Client: The target is a bacterial pyrimidine/purine nucleoside phosphorylase: MSQTASPERFDQVSVLARANVYFGGGVVSHTVLFADGSKKTLGIVFPGTYSFDTKAPERMEVTAGALEVELPGAERRTYPAGTFFDVPGDAVFTIAVSGEPAQYVCSYL

The starting design is this helical minibinder: NSLSPEEEARLLRKLASGLADLMIELEKERKKYASPEVVHRIFKAVVRRFSKAQTAEAALEVFEKFRKLVERYRRLGGGGNEEEDLALFPPPPQ

Predicted complex (target, then binder):
Amino acid sequence: MSQTASPERFDQVSVLARANVYFGGGVVSHTVLFADGSKKTLGIVFPGTYSFDTKAPERMEVTAGALEVELPGAERRTYPAGTFFDVPGDAVFTIAVSGEPAQYVCSYL
Amino acid sequence: NSLSPEEEARLLRKLASGLADLMIELEKERKKYASPEVVHRIFKAVVRRFSKAQTAEAALEVFEKFRKLVERYRRLGGGGNEEEDLALFPPPPQ
Repeated sequence: MSQTASPERFDQVSVLARANVYFGGGVVSHTVLFADGSKKTLGIVFPGTYSFDTKAPERMEVTAGALEVELPGAERRTYPAGTFFDVPGDAVFTIAVSGEPAQYVCSYL
Repeated sequence: NSLSPEEEARLLRKLASGLADLMIELEKERKKYASPEVVHRIFKAVVRRFSKAQTAEAALEVFEKFRKLVERYRRLGGGGNEEEDLALFPPPPQ
């Protein structure tokens, strides 16, 4: 059983002022930089279906709403808030929202 | 042709959904068309280019190129010119 590890608040971080905007605003995120040199993105997914690719592996922690997710080689699954999924590097995956916007924290593995 | 920002955003999301559908359709039958590795690289190139398109016109161009490529693969079983297929979707500018 996987549990999300992200806190409700990130302290002592830098936030890049320019948002990452995808699909005309269907997915929007901000990059957060931590003192140890790592980064995360905090994002919102509005109703719609969106495909992304990865270079390095990523962890997607759902923090509000739910994401419907299709990972490589897997059936579509729903990940409610409080759950996470990992995406392999060098992959393409699809996320979808059909109701209320979902929110997530993405970490780079 | 002047779409409002809201109309443009709606079109982009509609195209994003259509793109996902096309990828699913080709993935189901990729063994019949081209090597799985080439299809995967095409998918990555298309998604990378489409997700960063700045206008509905740019996104539509990517979508239409991919749709035509998918139709060709379905009809003719792909081609022996995989490099040309990949070149339709160059990396987006940094």

Where do they meet?

Consultant: On the target's strands around Tyr50 to Thr54 and Asp90 to Val92, and on a loop carrying Phe23. The binder's first two helices surround that phenylalanine with Leu12, Ala16, Phe50 and Ser51. Binder Val47 rests on target Ser51 and Phe52, while binder Lys44 and Arg48 form salt bridges with target Asp90 and Asp53, respectively. Structures and outcomes are all computed, not measured, with each mutation's effect inferred from how the modelled interface is rated.

Client: What does A16H/A20M/A53T do to the binder?

Consultant: It ranks far better and becomes the baseline. In helix 1, Ala16 packs on target Phe23, whereas the larger, polar His16 reaches target Thr49 and Tyr50 and hydrogen-bonds to target Ser51. Met20, like the alanine it replaces, only grazes the target. In the loop after helix 2, Thr53 gains a backbone hydrogen bond with target Gly24. Binder Phe43 also settles onto target Val92, though Leu12 loosens its hold on the target's loop. The new hydrogen bonds may help, but no single mutation can take the credit.

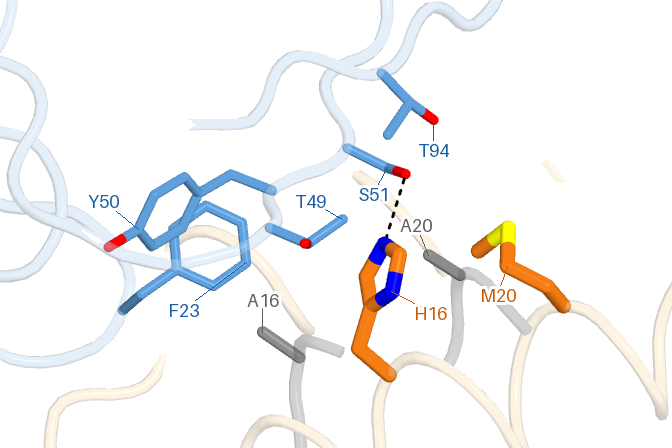
A16H and A20M near target Phe23, Thr49, Tyr50 and Ser51, with old side chains gray, new ones orange and target residues blue. Here and below, any dashes link polar atoms that lie close in one sampled model; the text follows the consensus of the predictions, so the two can differ.

Client: How does H40E/K52G/Q54E compare?

Consultant: It scores far below the baseline, with no reliable placement on the target. In the baseline, binder His40 hydrogen-bonds to the backbone of target Asp90, Lys52 lies against target Tyr22, and Gln54 hydrogen-bonds to the backbone of target Val21. Glu40 would put like charges together, glycine removes the packing side chain, and Glu54 lacks glutamine's hydrogen-bond donor. Any of these could contribute.

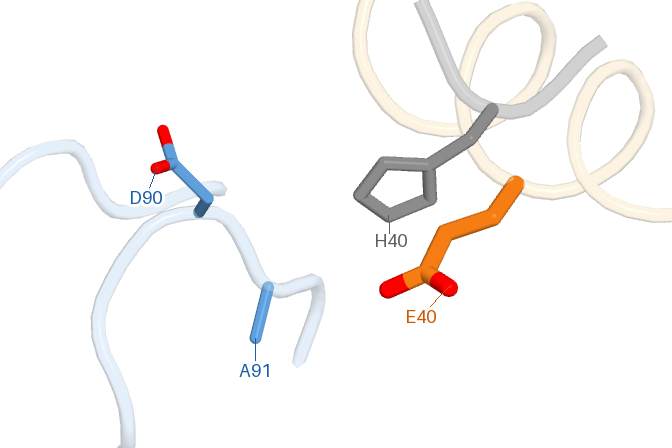
H40E beside target Asp90 and Ala91.

Client: And S51Y, in helix 2?

Consultant: Predicted affinity falls steeply. Binder Ser51 nestles against target Phe23 and Phe52, close enough for a backbone hydrogen bond with Phe23. With tyrosine, the model finds no convincing pose. An aromatic ring might seem a natural partner for phenylalanines, but there is probably too little room.

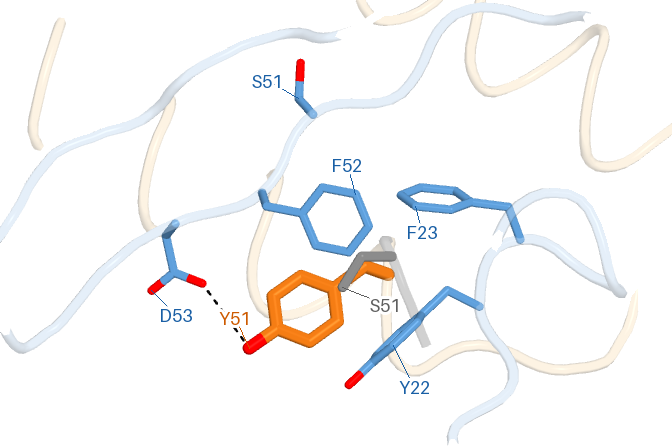
S51Y among target Tyr22, Phe23, Phe52 and Asp53.

Client: What about V47R?

Consultant: That design ranks far worse. Binder Val47 fits against target Ser51, Phe52 and Val92, a largely nonpolar patch. Arginine leaves the binder's position uncertain, plausibly because a long, charged side chain is hard to accommodate there, even with target Asp53 nearby.

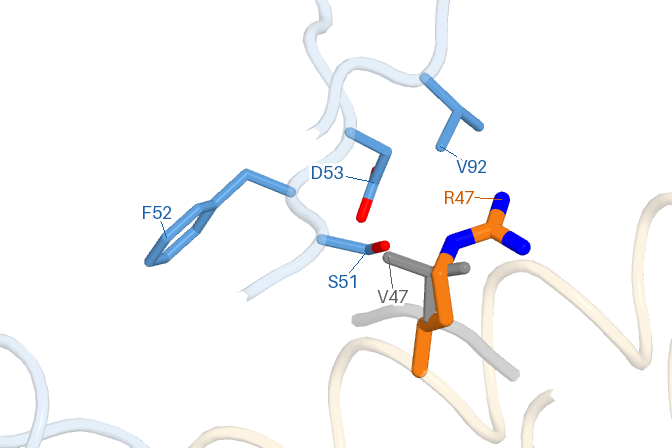
V47R with target Ser51, Phe52, Asp53 and Val92.

Client: And V47L at the same position?

Consultant: It too scores far below the baseline and has no dependable pose. Leucine stays hydrophobic, but it is longer than valine and branches farther from the backbone. Taken with arginine, this suggests that the patch around target Phe52 selects for size and shape.

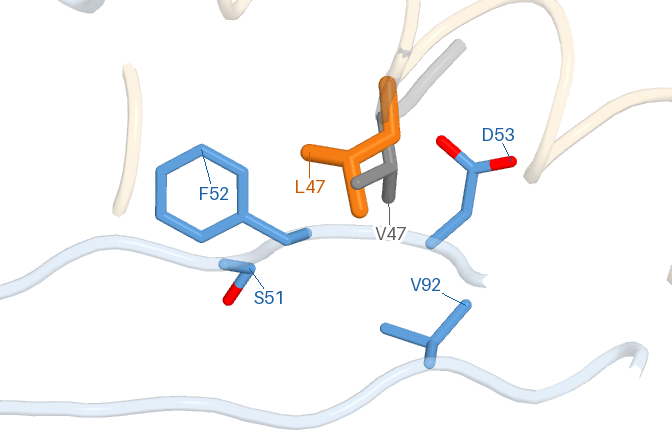
V47L facing target Ser51, Phe52 and Val92.

Client: What happens with L12I, in helix 1?

Consultant: Predicted affinity rises, and this becomes the baseline. Binder Leu12 only brushes target Phe23, while Ile12 packs against it. Binder His16 also gains packing on target Phe23 and Ser51, and Met20 on that same serine. The two side chains are isomers, so the different branching may let the helix seat more closely.

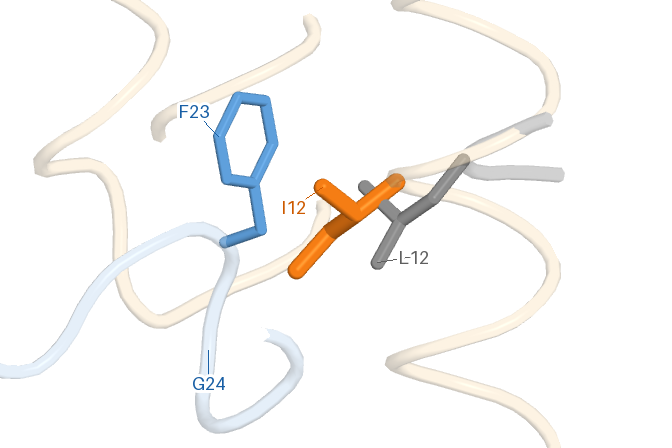
L12I next to target Phe23 and Gly24.

Client: How does H40N fare?

Consultant: It ranks worse. Binder His40, in helix 2, both packs on target Asp90 and hydrogen-bonds to its backbone, but Asn40 keeps no lasting contact. Asparagine can donate hydrogen bonds too, so it may simply lack the ring's reach and surface.

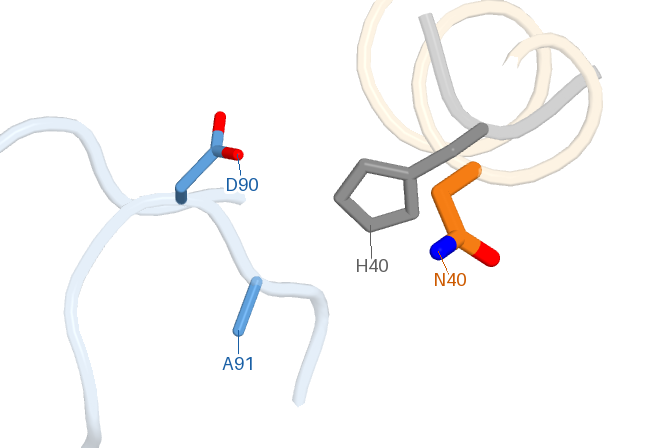
H40N near target Asp90 and Ala91.

Client: What of R13K/K44H/S51A?

Consultant: The design scores below the baseline. Binder Arg13 only skims the target, and Lys13 gains a hydrogen bond to the backbone of target Pro47. Ala51 retains the serine's contacts. His44 hydrogen-bonds to target Asp53 and Asp90, but gives up the lysine's salt bridge with Asp90 and its bond to the backbone of target Thr54. Histidine is shorter and mostly neutral, which could explain the decline, though the other mutations may share in it.

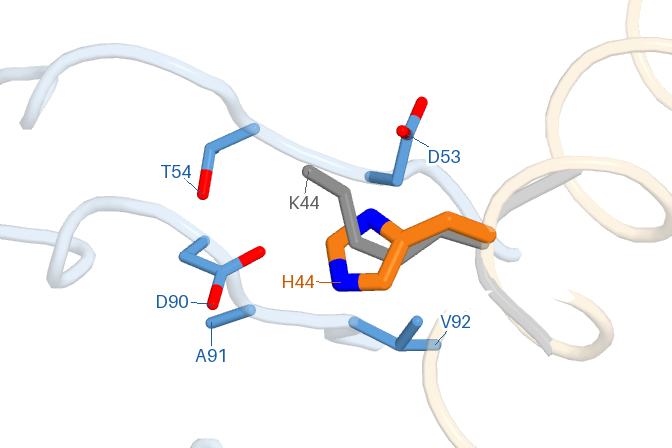
K44H among target Asp53, Thr54, Asp90 and Val92.

Client: And R13K/S51N/T53A?

Consultant: Predicted affinity drops sharply, and no clear pose emerges. In the baseline, binder Ser51 and Thr53 make backbone hydrogen bonds with target Phe23 and Gly24. Mutation leaves the backbone atoms available, but a larger Asn51 or an altered loop at Ala53 could misalign them. Their effects cannot be separated from each other or from that of Lys13.

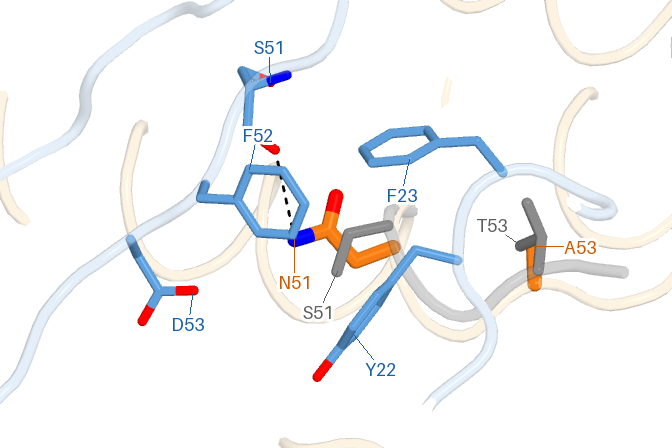
S51N and T53A by target Tyr22, Phe23 and Phe52.

Client: What does K44P do?

Consultant: It ranks far worse. Binder Pro44 packs only on target Val92, losing the lysine's links to target Asp53, Thr54 and Asp90. Binder His40 also loses its hydrogen bond to the Asp90 backbone. Proline has neither a charge nor a backbone NH, so it probably both removes an anchor and distorts helix 2.

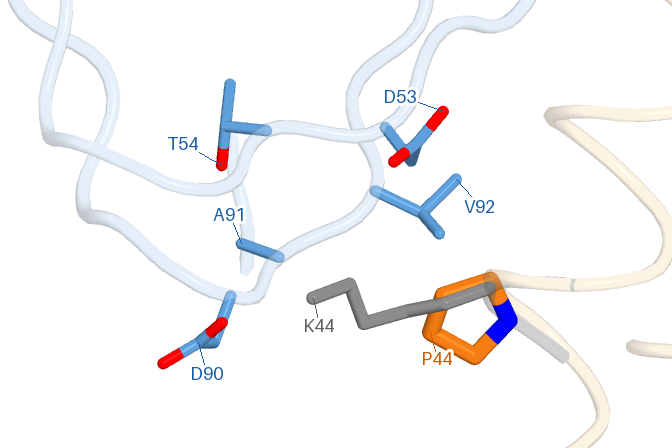
K44P with target Asp53, Thr54, Asp90 and Val92.

Client: How about I12L/E27G/R74E?

Consultant: This scores far below the baseline. Returning to Leu12 loses the packing on target Phe23, and binder His16 lets go of target Thr49, Tyr50 and Ser51. Binder positions 27 and 74, in helices 1 and 3, have no stable target contact before or after. They could still act through the fold, since glycine tends to weaken helices and R74E reverses a charge.

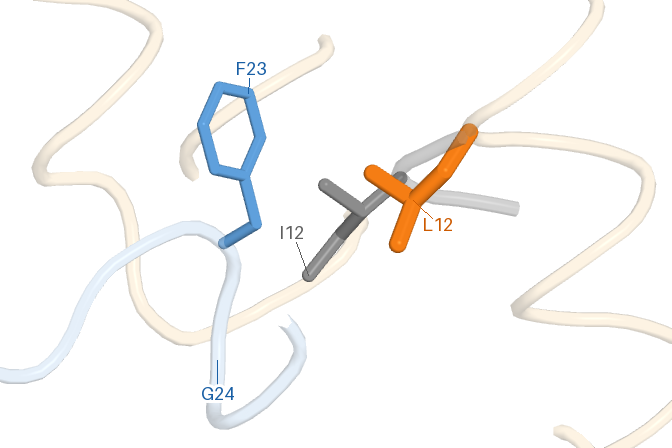
I12L beside target Phe23 and Gly24.

Client: What is the result for R13N/R48D/S51L?

Consultant: A large fall in predicted affinity, with the binder no longer reliably placed. Binder Arg48 forms a salt bridge with target Asp53, which an aspartate would be expected to repel. Leu51 adds bulk against target Phe23 and Phe52, while Asn13 replaces a marginal contact. The first two are the likelier causes, but neither is isolated.

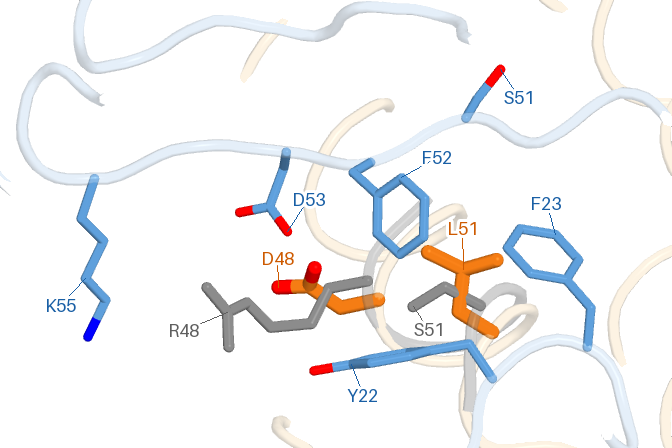
S51L and R48D overlaid on the baseline's pose, near target Phe23, Phe52 and Asp53.

Client: And I12F/H40Y/K44Y?

Consultant: It ranks far worse and yields no trustworthy pose. Phe12 changes the shape presented to target Phe23, and the tyrosines replace the histidine and lysine that hold target Asp90. Lost charge pairing and crowding by the rings are both plausible reasons.

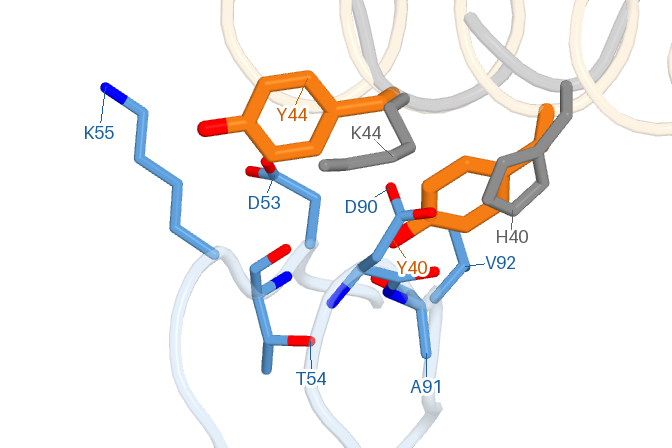
K44Y and H40Y superimposed on the baseline's pose, with target Asp53, Thr54 and Asp90.

Client: What about S51R?

Consultant: The design scores far below the baseline. Binder Arg51 keeps the serine's contacts with target Phe23 and Phe52, and even adds packing on target Tyr22 and a salt bridge with target Asp53. The contacts do not explain the result. As with tyrosine, bulk in a tight space may be the cost.

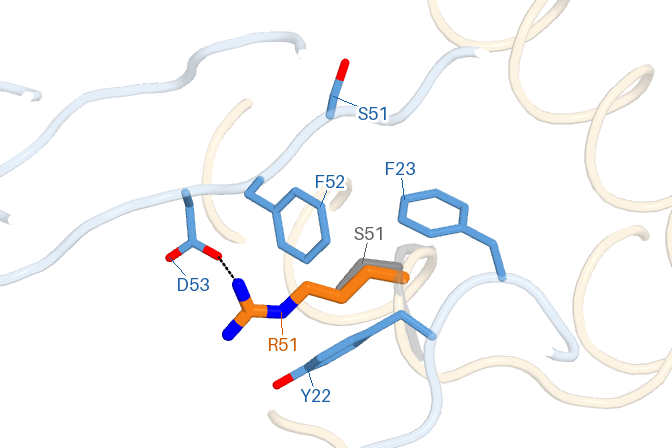
R51 replacing serine (S51R) among target Tyr22, Phe23, Phe52 and Asp53.

Client: How does R30F, in helix 1, turn out?

Consultant: It ranks better and becomes the baseline. Neither Arg30 nor Phe30 makes a steady target contact, so the effect appears indirect. Binder Arg13 now packs on target Gly25, and Ser17 meets target Gly48 and hydrogen-bonds to the backbone of target Thr49. Meanwhile, binder Ile12 leaves target Phe23, and His16 stops packing on target Thr49 and Tyr50. Phenylalanine may alter how helix 1 sits within the binder, but the contacts leave the cause open.

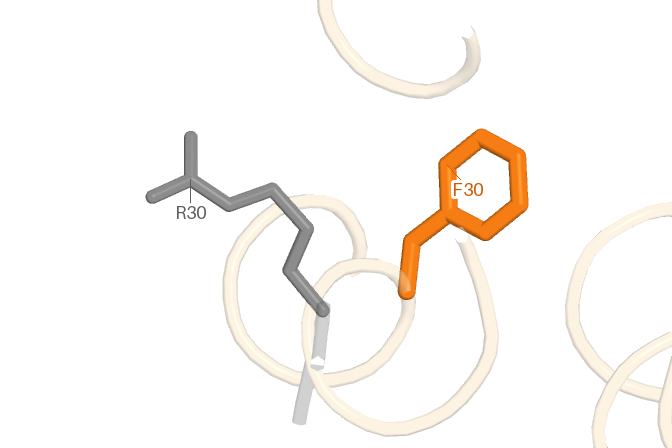
R30F with the old binder laid onto the new pose and no target residue close enough to draw.

Client: And F43Y/V47L/Q54E?

Consultant: Predicted affinity falls a long way. Binder Tyr43 still packs on target Val92, and Leu47 touches the same residues as valine. However, Glu54 loses the hydrogen bond to the backbone of target Val21, Thr53 loses its bond with target Gly24, and helix 1 sheds packing on target Gly48 and Thr49. Leu47 is a suspect, given its result alone, but the other mutations may add to the damage.

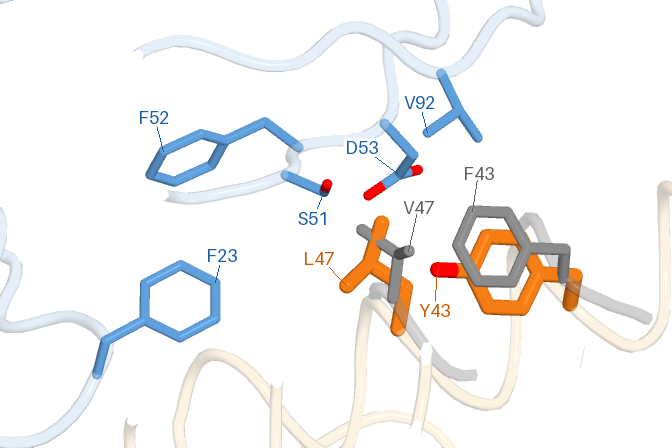
V47L and F43Y against target Ser51, Phe52 and Val92.

Client: Which design is best overall?

Consultant: The one carrying L12I/A16H/A20M/R30F/A53T. It ranks far better than the start, and its interface is predicted with confidence: NSLSPEEEARLIRKLHSGLMDLMIELEKEFKKYASPEVVHRIFKAVVRRFSKTQTAEAALEVFEKFRKLVERYRRLGGGGNEEEDLALFPPPPQ

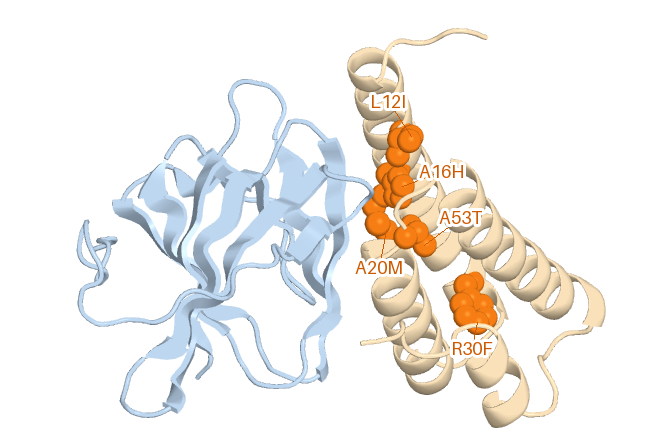
The whole final complex, with the target pale blue, the binder pale orange and side chains that differ from the start as orange spheres.

Client: So what does this target want from a binder?

Consultant: The predictions favor a close fit along helix 2. That means compact, hydrophobic Val47 against target Phe52 and Val92, with Phe43 alongside, and a small residue such as Ser51 against target Phe23. For target Asp53 and Asp90, they favor the hydrogen-bonding ring of His40 and long, positive side chains at 44 and 48, although Arg48 is never changed alone.

Binder His16 and Phe50 also cover target Phe23, while Ser17, Met20 and Asp21 line the strand around target Thr49. Binder Lys52, Thr53 and Gln54 hold the stretch from target Val21 to Gly24 through packing and hydrogen bonds to its backbone. Ile12 and Phe30 each improve the ranking, though neither is a steady contact in the final model.

The predictions argue against extra bulk at binder positions 47 and 51, proline at 44 and a shorter side chain at 40. More tentatively, they disfavor acidic residues at 40, 48 and 54.